User: The target is a lipocalin-like domain-containing protein.

Target sequence: MNKYYIILLALALPLVFSSCSKDKEDLLQGTWERVNVENINDPYSYEWVFNEGELTMYRRLKSDPSVFNVTDRGFYLLENTPLKTTLQLVETSNEVWNEKWDVVKLDDGQLIIKLDIVGGIIMREFVKKI

Starting minibinder sequence: SEEERRRLIRALEELVEAAREDEDDPERREEYDRLLRYLRFIGEVASPDQFPIGFSQAIRKFARLQ

Here is the predicted structure of the unmutated complex.
């Protein structure tokens, strides 16, 4: 019924495409394991998957990696300005994540984000898994 | 052009809404609902630099649901 709108939108897309943010977006795609140095006895590892604007959070049992489940889902936007790179998260079930995070580091192996709050800085580190 | 971006969002929203109305599988209807929420998020929040990436992602998501 409306497949012609998809074609029209695809034809219009090059006219609005002028950003270099795609390179950082490509780096972010995939699976990242959250570094959890604060609770070494946690029986679970935690993984974040960024895929085309969607964030999926998984919990995986360390003793049996075939046991895992989705714990949350949300959306993200990566913004790269001359001043800084930010990762905005929205619509997760945990409001502490639903913020605009500063990207301290993003390369092919490491993601570090931080959030300035009253009284301190929250920092989260991830290592690329796949 | 902000006006062009708004038109693109509305056009894709209309397509997704039509596809959702025709969909009987509850899980696929939920995925269309999530895509509509994503489009609203992009339309309200995306900067000019973010918009092409977010909109392209929305198009690909819609195409995969077809």
């Amino acid at each position: 019924m409306n497949k012609y709108y998809i074609i029209l939108l695809a034809l219009a897309l090059p006219l609005v495409f002028s950003s270099c943010s795609k390179d950082k977006e490509d780096l972010l795609q995939g699976t990242w394991e959250r570094v959890n140095v604060e609770n070494i006895n946690d029986p679970y590892s935690y993984e974040w998957v960024f895929n085309e604007g969607e964030l999926t959070m998984y919990r995986r049992l360390k003793s049996d990696p075939s046991v895992f489940n989705v714990t949350d889902r949300g959306f993200y936007l990566l913004e790269n300005t001359p001043l800084k790179t930010t990762l905005q998260l929205v619509e997760t079930s945990n409001e502490v994540w639903n913020e605009k995070w500063d990207v301290v580091k993003l390369d092919d192996g490491q993601l570090i984000i931080k959030l300035d709050i009253v009284g301190g800085i929250i920092m989260r580190e991830f290592v690329k898994k796949i | 052009s902000e006006e062009e971006r708004r038109r693109l969002i509305r056009a894709l929203e209309e397509l997704v809404e039509a596809a959702r109305e025709d969909e009987d599988d509850p899980e696929r209807r939920e995925e269309y609902d999530r895509l509509l929420r994503y489009l609203r998020f992009i339309g309200e929040v995306a900067s000019p630099d973010q918009f092409p990436i977010g909109f392209s992602q929305a198009i690909r998501k819609f195409a995969r649901l077809q």

Advisor: Every structure and every effect on binding described here comes from computation, not from experiment.

User: What does Y38R do in the binder?

Advisor: Y38R is predicted to improve binding. On the binder's second helix, Y38 lies against the target's G53 and F75. Arginine keeps both contacts and adds a salt bridge to target E54 and a hydrogen bond to the backbone of target E52. Its long stem and positive tip probably suit a spot where an aromatic ring borders acidic residues. This variant becomes the best design so far.

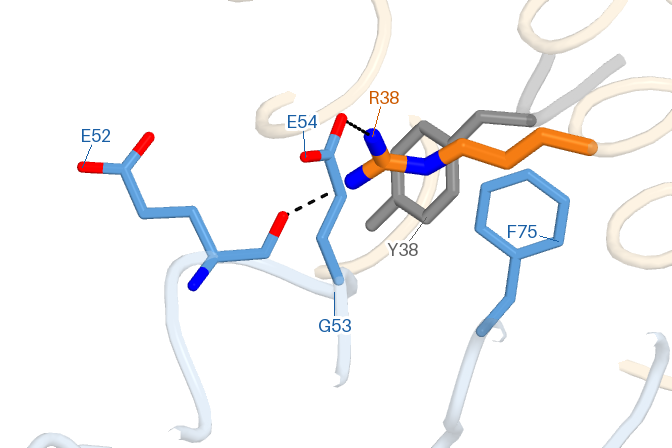
Y38R, with the old side chain in gray, the new one in orange, and target E52, G53, E54 and F75 in blue. Each close-up shows one of several predicted models, with close polar atoms joined by dashes; some don't hold up in repeat predictions, and the text doesn't count them.

User: What about adding S56Y/R60E?

Advisor: This pair is predicted to impair binding and is dropped. Binder S56 only grazes target L15, whereas tyrosine reaches target L13 and V16. However, R60E replaces a salt bridge to target E52 with a second acid that hardly meets it. That loss may outweigh the new packing, though the two effects are not separated.

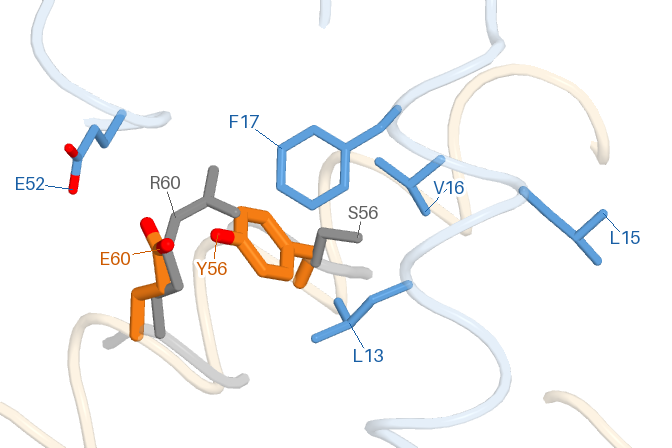
S56Y/R60E beside target L13, L15, V16, F17 and E52.

User: How does D49P/Q50E/Q57F fare?

Advisor: It scores below the Y38R design, which stays. Binder position 49, in a loop, makes no lasting target contact either way. Q50E gives up packing and a backbone hydrogen bond with target L78, bonding to target S21 instead. Q57F keeps contact with target E52 and adds E25. Any of the three could be responsible.

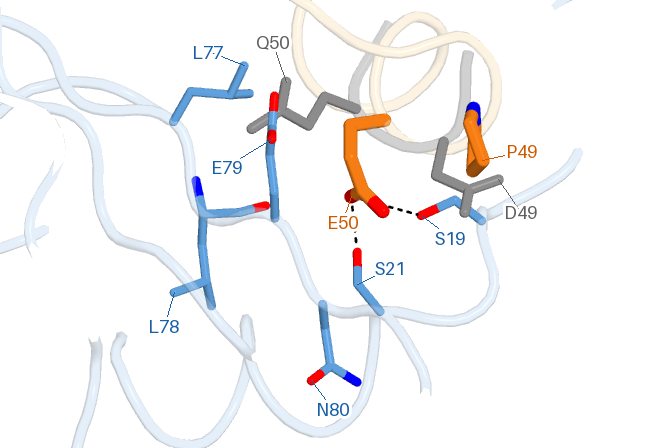
Q50E and D49P with target S21, L77, L78 and E79.

User: And L8K/Q50E/S56M?

Advisor: The combination is predicted to be deleterious and is not kept. Binder M56 gains nonpolar contacts with target A12 and L15, while L8K loosens the contact with target L11. Q50E again loses the hydrogen bond to target L78, and here puts a negative charge near target E79, a plausible source of repulsion.

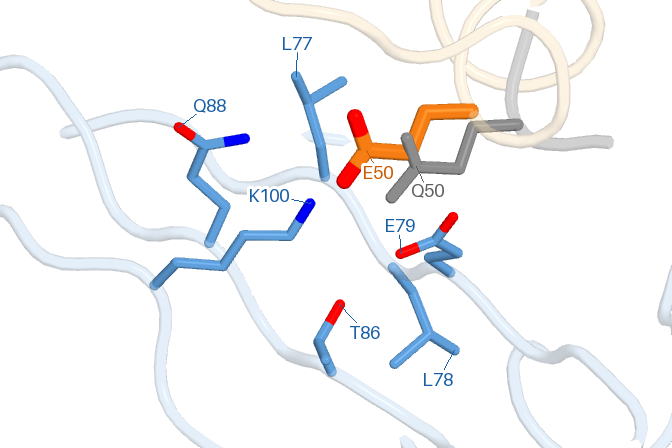
Q50E near target L77, L78, E79 and Q88.

User: What happens with R20L/Q50E?

Advisor: This variant is predicted to be harmful, so Y38R alone remains the best design so far. Binder position 20 has no stable target contact before or after. Suspicion therefore falls on binder E50, which again lacks the bond to target L78 and sits near the acidic E79, although an indirect effect of R20L is possible.

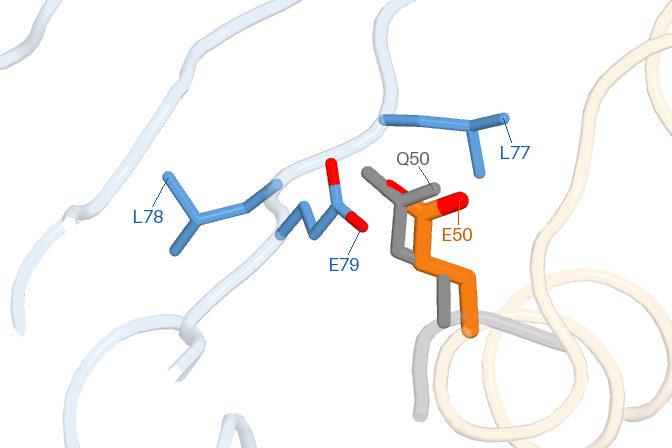
Q50E alongside target L77, L78 and E79.

User: What is the prediction for E31A/I53S?

Advisor: It is predicted to be severely damaging and is discarded. In the best design so far, binder E31 forms a salt bridge with target R73, and binder I53 rests against target S21 and E25. Alanine cannot pair with a charge, and serine offers much less packing surface. The variant cannot be placed reliably on the target, however, so its contacts are unknown.

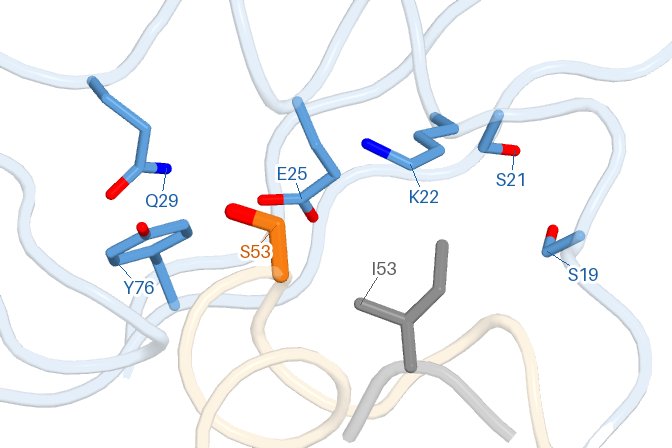
I53S, overlaid on the earlier design's pose, near target S21, K22 and E25.

User: How about D22E/G54A/Q57F?

Advisor: Together these are predicted to be beneficial, and all three join Y38R. Binder F57 lies against target E25 and E52, where glutamine reached only E52, so the ring may cover more of their carbon stems. Binder A54 only brushes target L77, as glycine did, but alanine may steady the third helix. Binder position 22 makes no lasting contact in either form. No single mutation can take the credit, and Q57F also appeared in a lower-scoring combination.

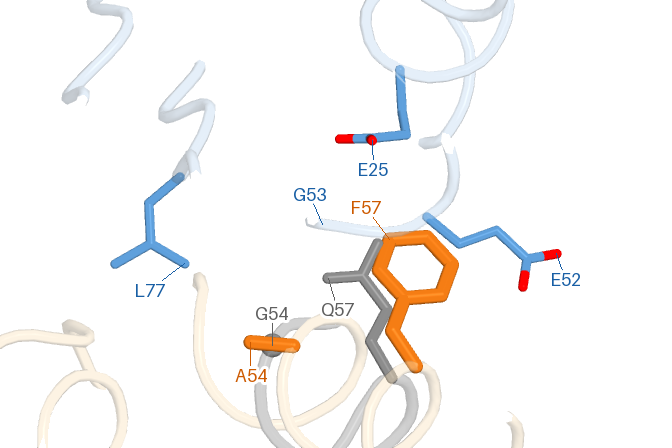
Q57F and G54A with target E25, E52, G53 and L77.

User: What does L8K/S56M do on that background?

Advisor: It is predicted to be advantageous, and both mutations are carried forward. Binder S56 has no steady partner, but methionine settles against target A12, L15 and F17, a nonpolar patch suited to a flexible, greasy side chain. L8K trades glancing contacts for a hydrogen bond to the backbone of target L11. Elsewhere, binder L15 meets target I7, binder I59 meets target A12, and binder E22 forms a salt bridge with target K3. The pair's earlier decline alongside Q50E further implicates that glutamate, though the background also differed.

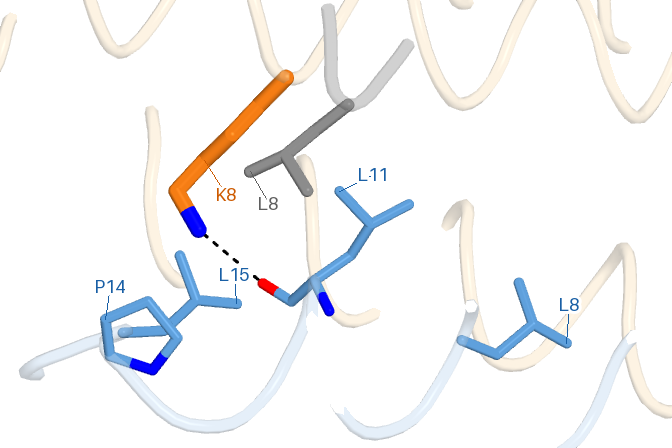
L8K beside target L8, L11, P14 and L15.

User: What about L15E/R34W?

Advisor: This scores below the best design so far and is set aside. Binder W34 keeps arginine's packing with target R73 and F75, adds G74 and removes a like-charge pairing. L15E, however, exchanges nonpolar contacts with target Y4 and I7 for backbone hydrogen bonds to target M1 and N2. The binder shifts and loses its salt bridge to target K3. Putting a charge at a hydrophobic contact may be the cost, but R34W is not cleared.

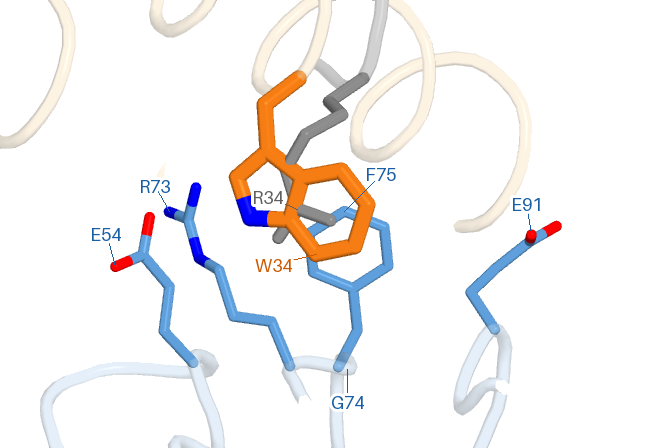
R34W among target E54, R73, G74, F75 and E91.

User: Does A19S/A63M change anything?

Advisor: It is predicted to be neutral and is not adopted. Binder position 19 only skims target Y4 with either side chain. Binder M63 makes fuller contact with target L8 than alanine does, and binder K8 gains packing with target L11, but binder F55 loses its packing with target L15. These changes may cancel.

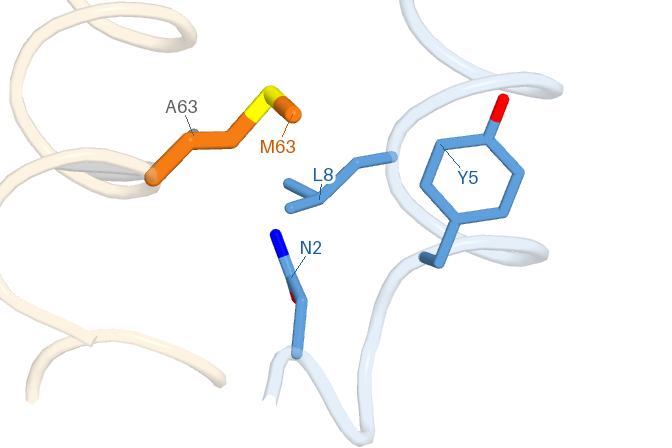
A63M near target N2, Y5 and L8.

User: And V45Y/P48T/Q50E?

Advisor: These mutations are predicted to impair binding and are left out. Binder V45 just brushes target L77, while tyrosine reaches target Q88, and binder position 48 stays out of steady contact. Binder E50 gains a hydrogen bond to the backbone of target E79 but again brings the two acids together. Binder P52 also loses target L15. Repulsion would fit the other Q50E variants.

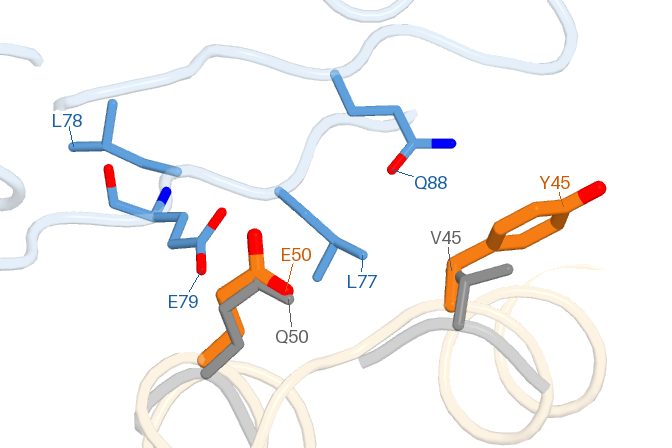
Q50E and V45Y with target L77, L78, E79 and Q88.

User: What does E31T do alone?

Advisor: E31T is predicted to be deleterious, so glutamate stays. Binder E31 forms a salt bridge with target R73, whereas the shorter, uncharged threonine holds no target contact. The bridge seems worth more than any repulsion from the nearby target E54. Its loss may also account for part of the large drop with E31A/I53S.

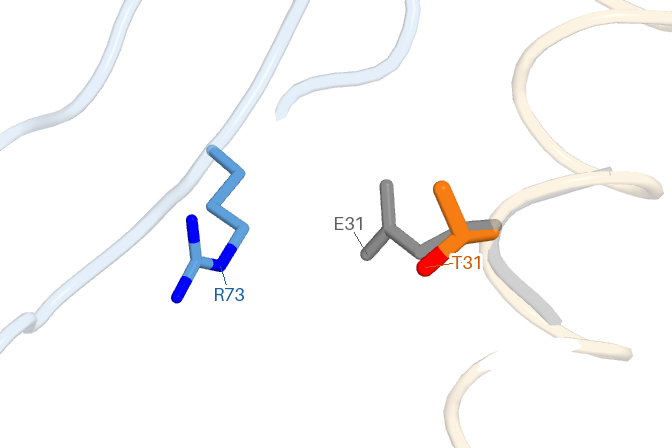
E31T and target R73.

User: How does I53L/F57Y compare?

Advisor: It is predicted to be tolerated, with no clear gain, so the best design so far stands. Binder Y57 keeps the ring's contacts with target E25 and E52 and adds a hydrogen bond to E25. I53L moves from target F17 and S21 to E25, while contacts with target K3, A12 and L15 are lost elsewhere. The new bond may simply offset those losses.

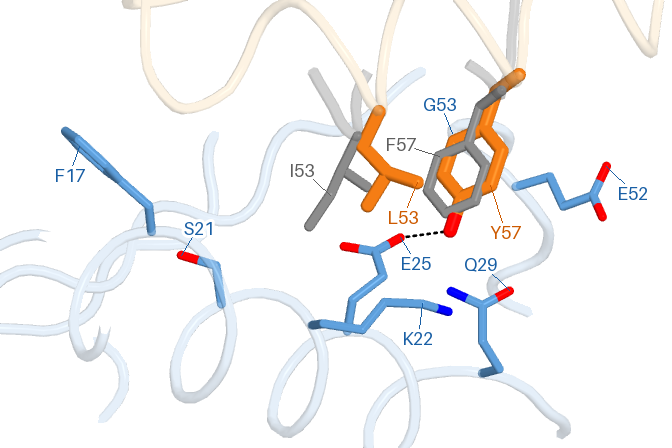
F57Y/I53L near target F17, S21, E25 and E52.

User: What about F55M?

Advisor: F55M is predicted to be harmless but no better, and is not kept. Binder F55 rests on target L11 and L15, while methionine only grazes that L15. The reduced contact does not explain the unchanged result, though it suggests the ring is dispensable.

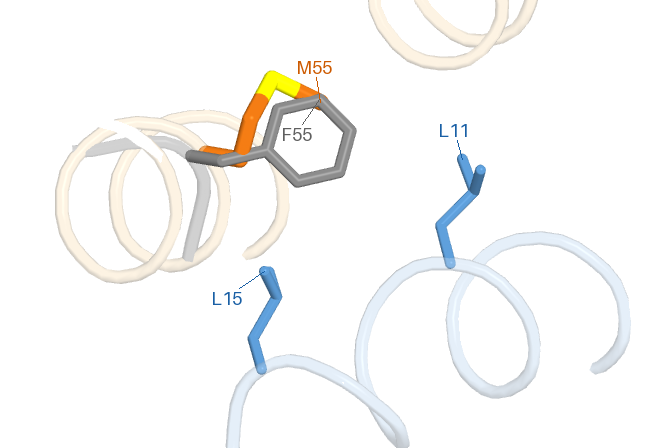
F55M beside target L11 and L15.

User: What happens with A11S/L12R?

Advisor: The pair is predicted to be damaging and is dropped. Binder L12 sits against target L11, and binder A11 touches it lightly, but neither replacement holds a target contact. The binder shifts, its L15 leaving target Y4 and I7 and its E22 leaving target K3. This part of the first helix probably needs nonpolar character to lie against the target's helix.

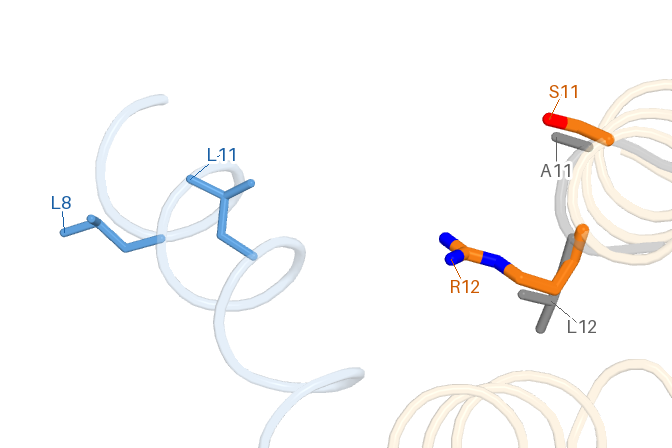
A11S/L12R near target L8 and L11.

User: How does V45Y/Q50E/I53L do?

Advisor: It scores below the best design so far, which is retained. Like valine, binder Y45 makes only glancing contact. Binder E50 again lies near the negative charge of target E79, and I53L again swaps target F17 and S21 for E25. Contacts with target K3, I7 and L8 are lost elsewhere. Q50E is a likely contributor, though it is not isolated.

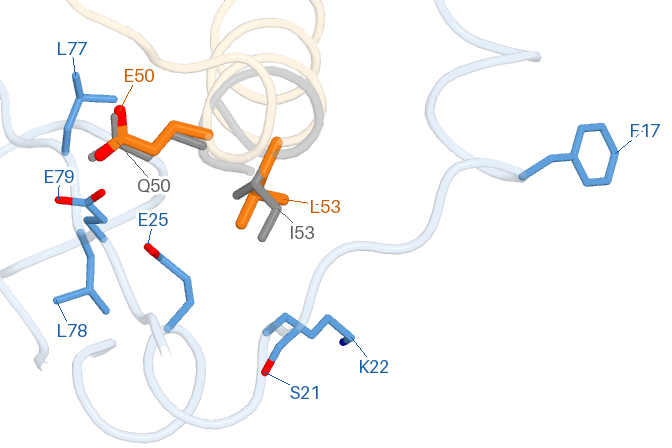
Q50E and I53L with target F17, S21, E25, L77 and E79.

User: And R38K?

Advisor: R38K is predicted to be harmful, so arginine stays. Lysine makes the same kinds of contact: a hydrogen bond to the backbone of target E52, packing with target G53 and F75, and a salt bridge to target E54. Nearby, binder F41 trades target Q88 for F75. The contacts do not explain the decline, although arginine's broad, flat tip may fit this surface better.

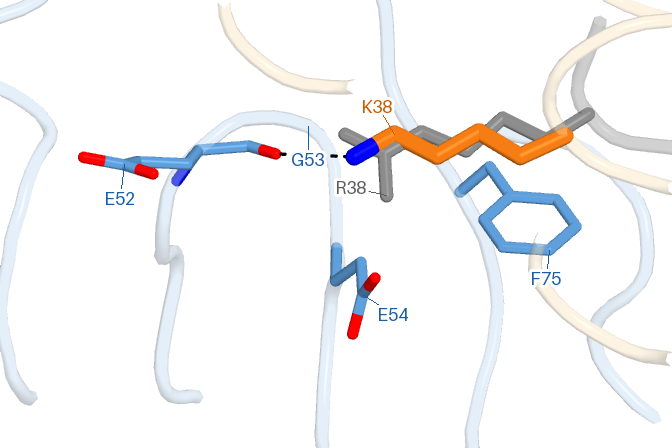
R38K among target E52, G53, E54 and F75.

User: Which design is best overall?

Advisor: The design carrying L8K/D22E/Y38R/G54A/S56M/Q57F scores far above the starting binder, and its interface is predicted with confidence.

Final sequence: SEEERRRKIRALEELVEAAREEEDDPERREEYDRLLRRLRFIGEVASPDQFPIAFMFAIRKFARLQ

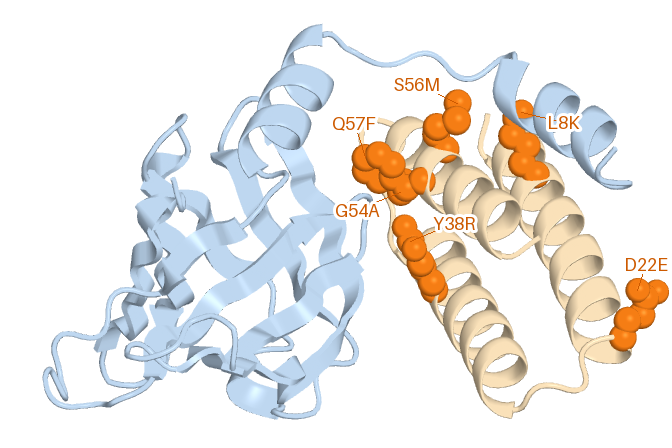
The whole final complex, with the target in pale blue, the binder in pale orange and the side chains that differ from the start as orange spheres.

User: What does this target want from a binder?

Advisor: The predictions favor matched charges around target E52, E54 and R73. The clearest evidence, from single mutations, supports arginine at binder position 38, over tyrosine or lysine, and glutamate at 31, over threonine. In the model, binder R60 and R64 also pair with target E52, binder K61 with target E54, and binder R37 with target E91.

They also favor nonpolar cover for the target's stretch from Y4 to F17, supplied by binder L12, L15, P52, I53, M56, I59 and F62. Binder F41 covers target L77 and V90. Binder K8, E22, A54, M56 and F57 are supported only as parts of combinations, while position 55 accepts either phenylalanine or methionine.

The predictions argue against glutamate at binder position 50, next to target E79, since every variant containing it scores lower. With less certainty, they also disfavor reversing the binder's charge at 60, placing charges at 12 or 15, and shrinking 53 to serine. Added contacts do not reliably raise predicted binding when existing salt bridges or hydrophobic packing are lost in exchange.